The target is large ribosomal subunit protein uL18.

Target sequence: MISKPDKNKIRQKRHRRVRGKLSGTADRPRLNIFRSNTGIYAQVIDDVAGVTLASASTLDKEVSKGTKTEQAVVVGKLVAERAVAKGISEVVFDRGGYLYHGRVKALADAARENGLKF

Starting antibody Fv, numbered sequentially along each chain: VH: QVQLQQSGPRLVRPSQTLSLTCAISGDSITNRVVNWSWIRQSPSRGLEWLGRTYYAASSSNDYAVSVKSRITVNPDTSRNQFTLQLNSVTPEDTALYYCARPGSSPRIPAFQAFAYWGQGTLVTVSS VL: QSALTQPASVSGSPGQSITISCTGTSSDGGKLYSVNWYQQHPDKAPKVLLYEANKRPSGVSSRFSGSKSGNTASLTISGLQAEDQADYHCSSGVYRPFGVFGGGTKLTVL

Predicted starting complex, target first:
Amino acid sequence: MISKPDKNKIRQKRHRRVRGKLSGTADRPRLNIFRSNTGIYAQVIDDVAGVTLASASTLDKEVSKGTKTEQAVVVGKLVAERAVAKGISEVVFDRGGYLYHGRVKALADAARENGLKF
Amino acid sequence: QVQLQQSGPRLVRPSQTLSLTCAISGDSITNRVVNWSWIRQSPSRGLEWLGRTYYAASSSNDYAVSVKSRITVNPDTSRNQFTLQLNSVTPEDTALYYCARPGSSPRIPAFQAFAYWGQGTLVTVSS
Amino acid sequence: QSALTQPASVSGSPGQSITISCTGTSSDGGKLYSVNWYQQHPDKAPKVLLYEANKRPSGVSSRFSGSKSGNTASLTISGLQAEDQADYHCSSGVYRPFGVFGGGTKLTVL
């Protein structure tokens, strides 16, 4: 549901192409990542039901100041803990059209270390 | 080793509130990676999940549709326990009530399977 | 009303193999999710036999095995023994509703 006049059009076009191949289900929801200039966001989404099951971001008070990579590690831990408490273990990873390194990789590694399988 | 010990009255009159307590040992109600559930069992309905609470979640508890208007599950961090309150009971609420926690250990790592159960409390709702 | 259908009862003689089925409804596209099996002896709480359709916790006999195909899961008990006489419950559930249970199957060992 991304509109044509969205900002950051290159990333959003890349993300829409990936979303065409990925869909989160109740048994294997989608772990989605979104980066802004000031933060990083993670969501675990059941696309069939249209609901977000767990989320975490640099806006959480548990995420203290630090490097962007250090913050991504904490966000990955938090989203995984919140998902696991709800009985979620397997996810389909959606890196949001971003390349798999840096903050995205740090978040994903932390999520795996804290109980998500992908 | 995780153990769940239940307590509460066995007889409740119709229209009153059923209250049960589940005391936890070998784990903490503050465990961020589990949930704490109530399940009941009757001959007519079999096993029926009722609701659950979490420590670390910012979201509200989850309740089964069949009871959501009448149920509350509360954690008590000071006593390391959680409670069930079911309002406005009828004889249809007569059942064996269990508290339960999902697995998250090397023995049973599946978070959807209830690995730990209380001993059960048979609650009769009648005049 | 159970969202998962199990036979009400099954029976077998010692040494035989028996299979108990668990069939989901179409509410989520007809698929079962994360199927668990529980054994329950009289006056005792349920005990996990299988999780994730076919995985055994440590301490559960290899005589218990499971499979899943489409919206049907199966529990197979081989080498049936007298102590296997119990109720057997399947469940399927993810984040909501959690702990959707079958109606249960009473196993009688003849």

All structures and outcomes here are computed predictions rather than laboratory measurements.

## Heavy-chain S59→E

Heavy-chain S59, in CDR-H2, only grazes target K86. With glutamate here, the binder is predicted to bind far less readily. The variant cannot be placed reliably on the target. An acid near a lysine looks reasonable, so the contacts do not explain the loss.

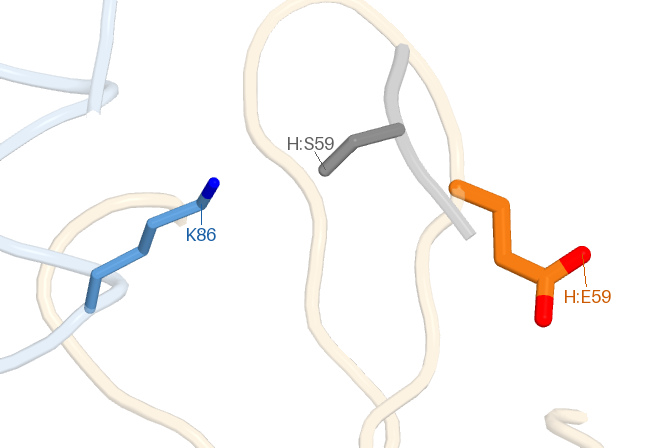
Heavy-chain S59→E overlaid on the parent pose, with the old side chain gray, the new one orange and target K86 blue. Here and below, any dashes link polar atoms that lie close in one sampled model; some don't hold up in repeat predictions, and the text doesn't count them.

## Heavy-chain N35→D

Heavy-chain N35, in CDR-H1, hydrogen-bonds to the backbone of target A85. With aspartate in place, modelled engagement is far worse than for the parent sequence, and no dependable pose emerges. Aspartate keeps the shape but probably cannot donate the hydrogen bond that a backbone carbonyl needs.

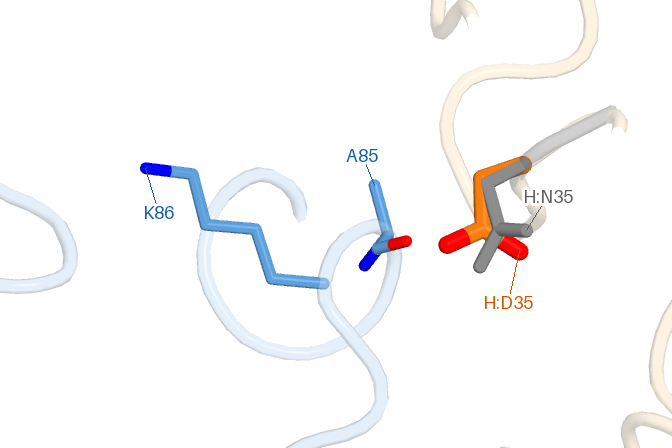
Heavy-chain N35→D overlaid on the parent pose, beside target A85 and K86.

## Heavy-chain Y54→F

Heavy-chain Y54, in CDR-H2, lies against target A85 and K86. Removing its hydroxyl flags a large predicted loss of affinity. The binder's placement becomes uncertain. The tyrosine has no evident hydrogen bond to the target, so the cause is unclear.

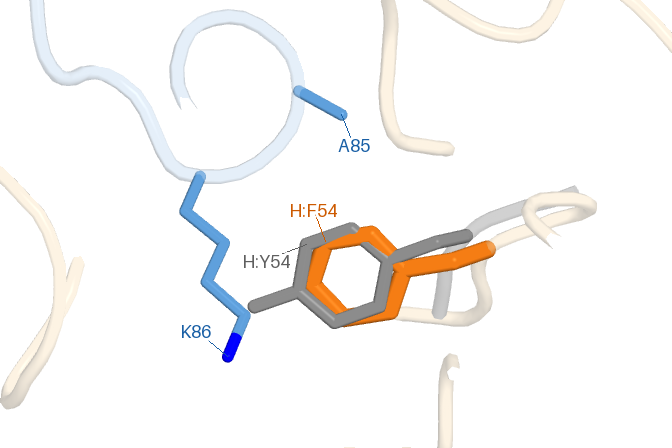
Heavy-chain Y54→F with target A85 and K86.

## Heavy-chain R52→S

Heavy-chain R52, in CDR-H2, rests against target K86 and hydrogen-bonds to its backbone. The serine variant is expected to bind far less readily. It finds no convincing pose, probably because serine is too short for either interaction.

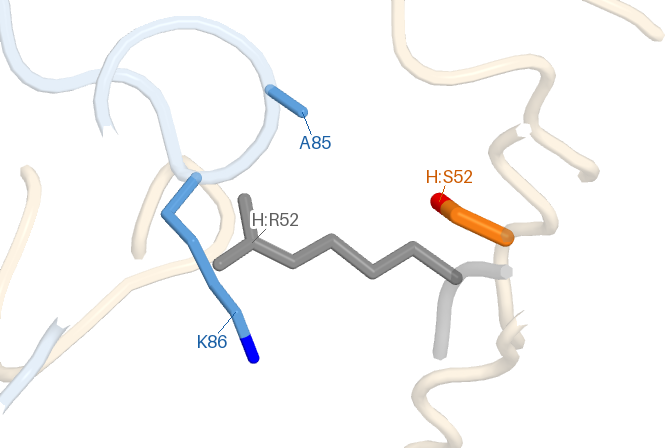
Heavy-chain R52→S with target A85 and K86.

## Heavy-chain N35→V

Valine replaces the heavy-chain amide that bonds to the target A85 backbone. With it in place, predicted engagement falls far below that of the parent sequence. The complex is poorly defined, and as with aspartate, the missing hydrogen-bond donor is a likely cause.

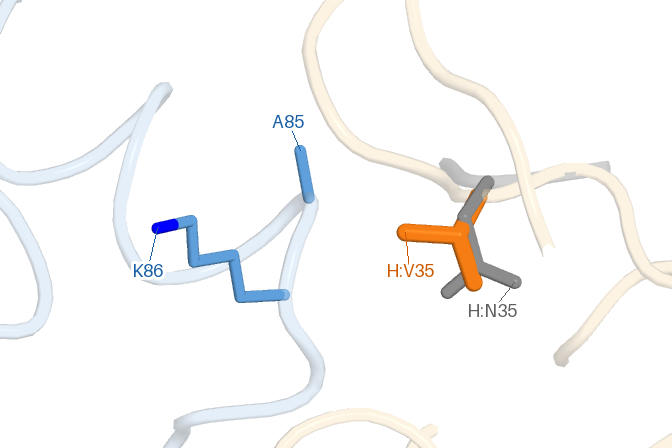
Heavy-chain N35→V overlaid on the parent pose, beside target A85 and K86.

## Heavy-chain R52→H

Histidine replaces the heavy-chain arginine that reaches the backbone of target K86. The prediction flags a large affinity loss, with no trustworthy pose. Histidine can donate a hydrogen bond but presumably lacks arginine's reach.

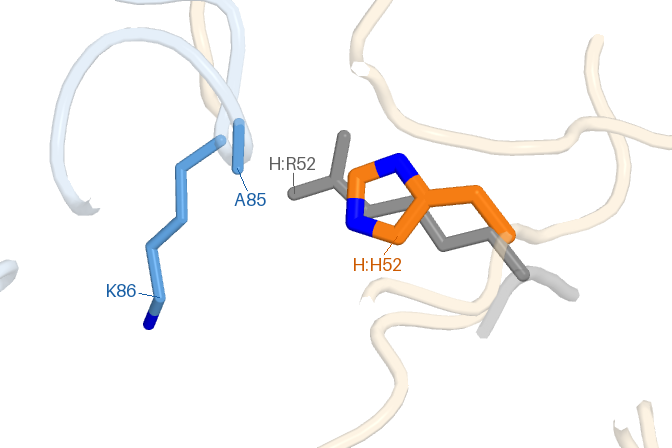
Heavy-chain R52→H with target A85 and K86.

## Heavy-chain F111→P

Heavy-chain F111, in CDR-H3, contacts target V84, G87 and S89, where a helix gives way to a loop. With proline, the binder is predicted to bind more readily, and this variant becomes the parent sequence. Proline touches the same residues, so the aromatic ring seems dispensable. The gain may come from restraining CDR-H3 in a suitable conformation.

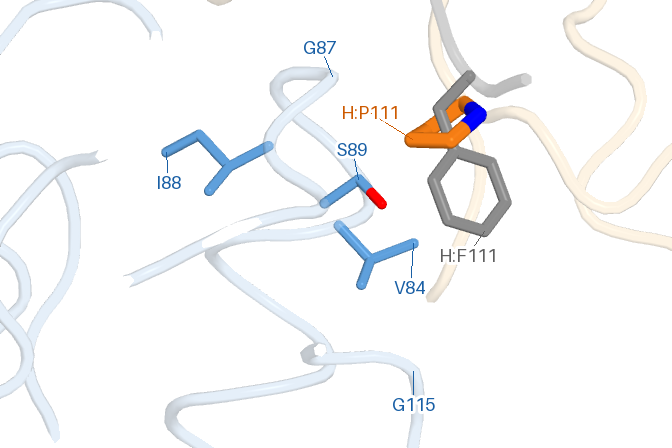
Heavy-chain F111→P with target V84, G87, I88 and S89.

## Heavy-chain S104→Y

Heavy-chain S104, also in CDR-H3, just brushes target V84. With tyrosine in place, modelled engagement is far worse than for the parent sequence. No reliable arrangement remains, perhaps because the ring is too large for the space beside the helix.

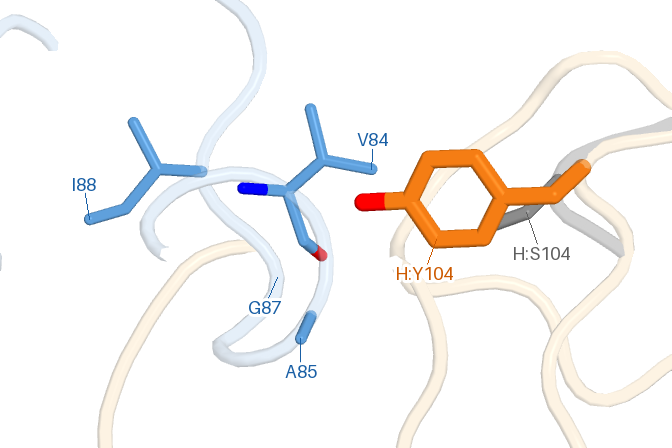
Heavy-chain S104→Y overlaid on the parent pose, near target V84, A85, G87 and I88.

## Heavy-chain R52→K

Lysine keeps the positive charge of heavy-chain R52, the partner of target K86. This substitution flags a large loss in computed affinity and leaves the pose unresolved. Taken with serine and histidine, it suggests that the site needs arginine's length and flat guanidinium group, beyond charge alone.

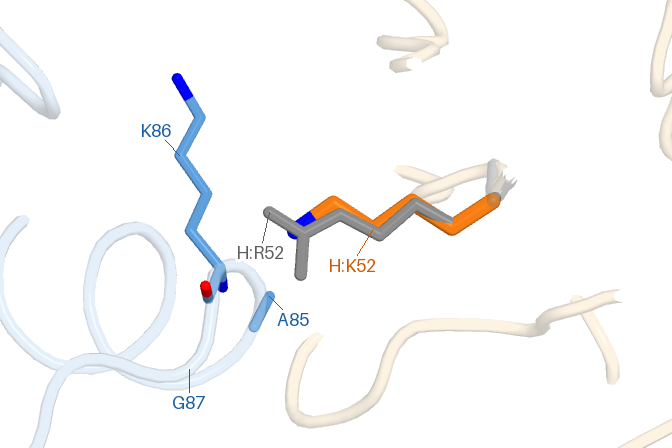
Heavy-chain R52→K overlaid on the parent pose, near target A85, K86 and G87.

## Heavy-chain V33→W

In the current parent sequence, heavy-chain V33 of CDR-H1 sits against target E81. The tryptophan variant is predicted to bind less readily. Its ring contacts both E81 and V84, but neighbouring heavy-chain R32 loses its salt bridge to E81 and its proximity to target K77. The lost bridge probably outweighs the added packing and any relief of charge repulsion.

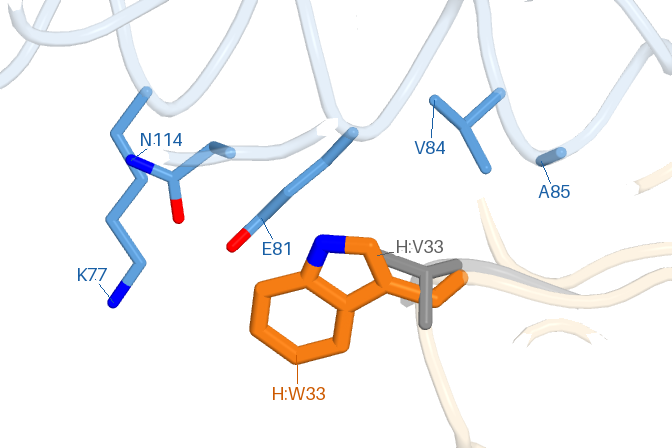
Heavy-chain V33→W with target K77, E81, V84 and A85.

## Light-chain Y95→F

Light-chain Y95, in CDR-L3, nestles among target A26, D46, L53 and I88 and hydrogen-bonds to D46. With phenylalanine in place, predicted engagement is far worse than for the parent sequence. The pose shifts, the ring keeps no consistent target contact, and light-chain V94 comes off target D27. The hydroxyl's bond to D46 likely holds the ring in this largely nonpolar patch.

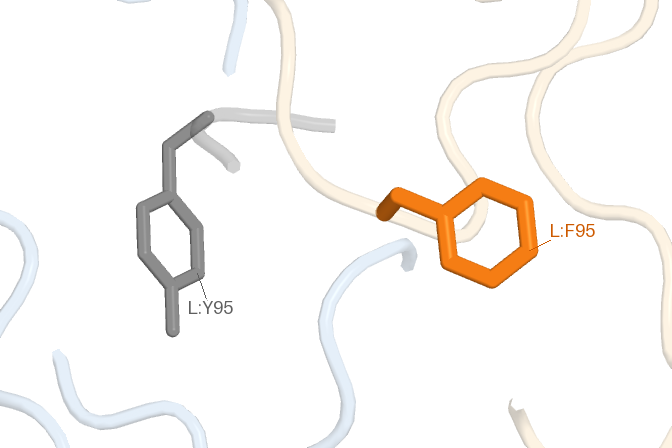
Light-chain Y95→F, with the parent binder overlaid on the new pose and no target residue near enough to draw.

## Heavy-chain S104→P

Proline replaces the heavy-chain serine at the edge of target V84. The prediction flags an affinity gain, and the substitution joins the parent sequence. P104 now sits firmly against V84. A compact nonpolar ring plausibly fits where tyrosine does not, and it may also stiffen the loop.

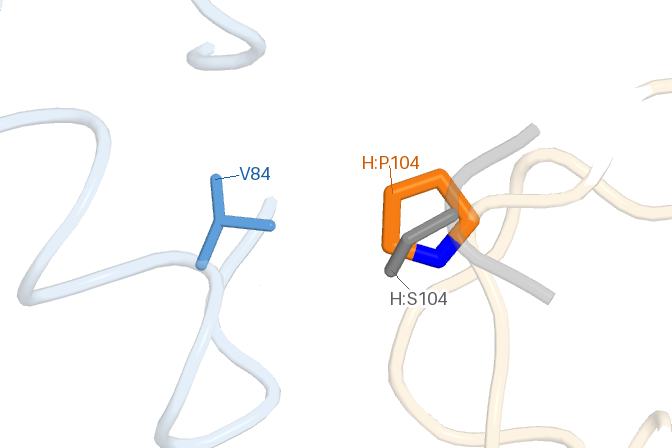
Heavy-chain S104→P with target V84.

## Heavy-chain Y54→D

Heavy-chain Y54 now leans on target K86. With aspartate here, the binder is expected to bind far less readily. There is no credible pose, so a possible charge pair apparently cannot replace the tyrosine. Given the phenylalanine result, the whole phenol side chain may matter.

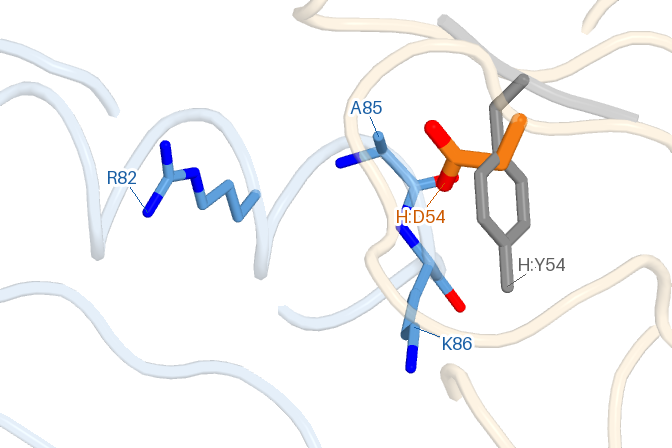
Heavy-chain Y54→D overlaid on the parent pose, near target R82, A85 and K86.

## Heavy-chain S59→W

Tryptophan replaces heavy-chain S59, which still has only marginal contact with target K86. With it in place, modelled engagement is better than for the parent sequence, and the variant is carried forward. W59 makes no persistent target contact itself, but heavy-chain A56 and A57 now meet target R82, and heavy-chain V33 regains target V84. The benefit looks indirect, perhaps a reseating of CDR-H2 that glutamate does not support.

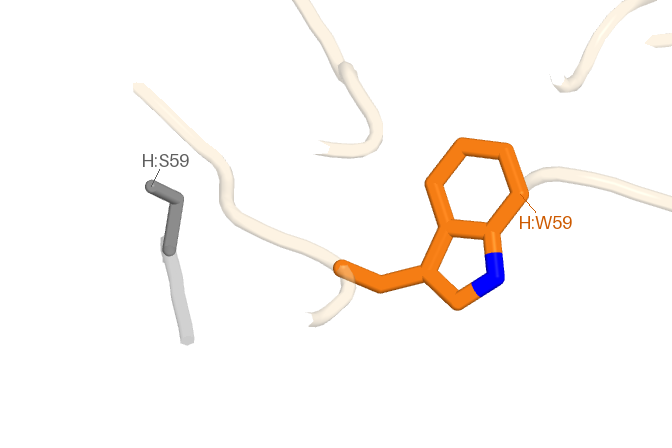
Heavy-chain S59→W, with the parent binder overlaid on the new pose and no target residue near enough to draw.

## Heavy-chain N35→F

Heavy-chain N35 still bonds to the backbone of target A85. Phenylalanine here flags a large predicted affinity loss, with no well-defined complex. Like aspartate and valine, it lacks a side-chain donor, and its bulk may add crowding.

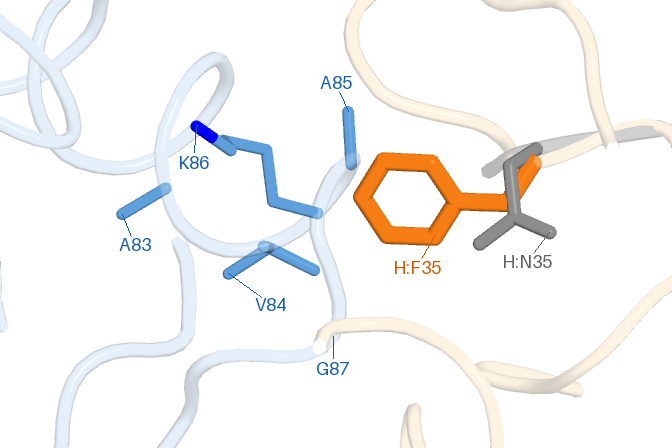
Heavy-chain N35→F overlaid on the parent pose, beside target A83 through G87.

## Heavy-chain A56→Y

Heavy-chain A56, in CDR-H2, touches target R82. The tyrosine variant is predicted to bind less readily. Y56 keeps that contact, reaches target A54 and hydrogen-bonds to the backbone of target S55. Heavy-chain Y54 also regains target A85, while heavy-chain A57 loses R82. The larger ring may disturb the loop's fit, though the contacts alone do not explain the decline.

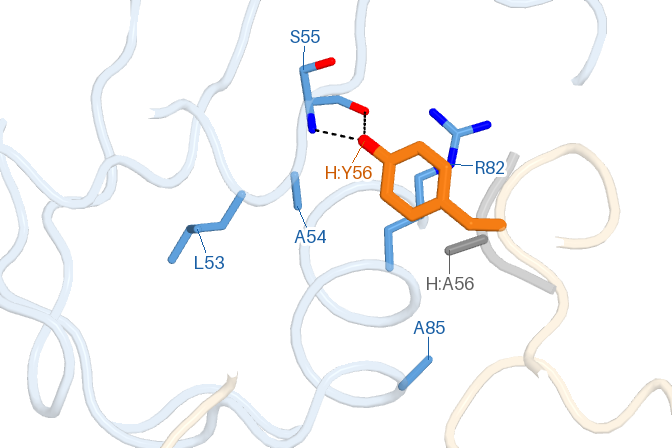
Heavy-chain A56→Y with target A54, S55, R82 and A85.

## The resulting design

The best design carries heavy-chain S59→W, S104→P and F111→P. It has a confidently modelled interface and is predicted to bind far better than the starting Fv.

Final sequence: VH: QVQLQQSGPRLVRPSQTLSLTCAISGDSITNRVVNWSWIRQSPSRGLEWLGRTYYAASWSNDYAVSVKSRITVNPDTSRNQFTLQLNSVTPEDTALYYCARPGPSPRIPAPQAFAYWGQGTLVTVSS VL: QSALTQPASVSGSPGQSITISCTGTSSDGGKLYSVNWYQQHPDKAPKVLLYEANKRPSGVSSRFSGSKSGNTASLTISGLQAEDQADYHCSSGVYRPFGVFGGGTKLTVL

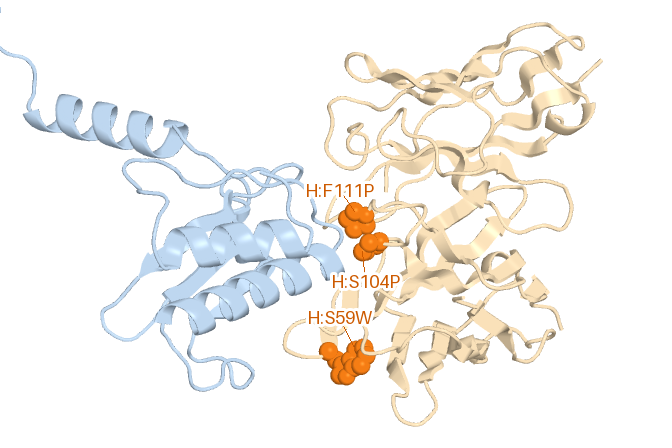
The final complex, with the target pale blue, the binder pale orange and the substituted side chains as orange spheres.

## What this target wants

The predictions favor a binder that grips the target helix end and adjoining loop, from E81 to S89, through backbone hydrogen bonds. Heavy-chain N35 bonds to target A85, heavy-chain R52 to target K86, and heavy-chain Q112, which is never varied, to target G87. Tyrosine is preferred at heavy-chain 54, against target K86, and at light-chain 95, where it bonds to target D46. Salt bridges flank this core, from heavy-chain R32 to target E62 and E81 and from light-chain E52 to target K117, though neither binder position is tested directly.

Elsewhere on the heavy chain, the predictions favor compact side chains facing the target: prolines at 104 and 111, valine at 33 and alanine at 56. Tryptophan is favored at 59, where it makes no lasting target contact. They disfavor replacing heavy-chain N35 or R52 even conservatively, removing either key tyrosine's hydroxyl, putting acids at heavy-chain 54 or 59, and placing large aromatics at heavy-chain 33, 56 or 104, even where these add contacts.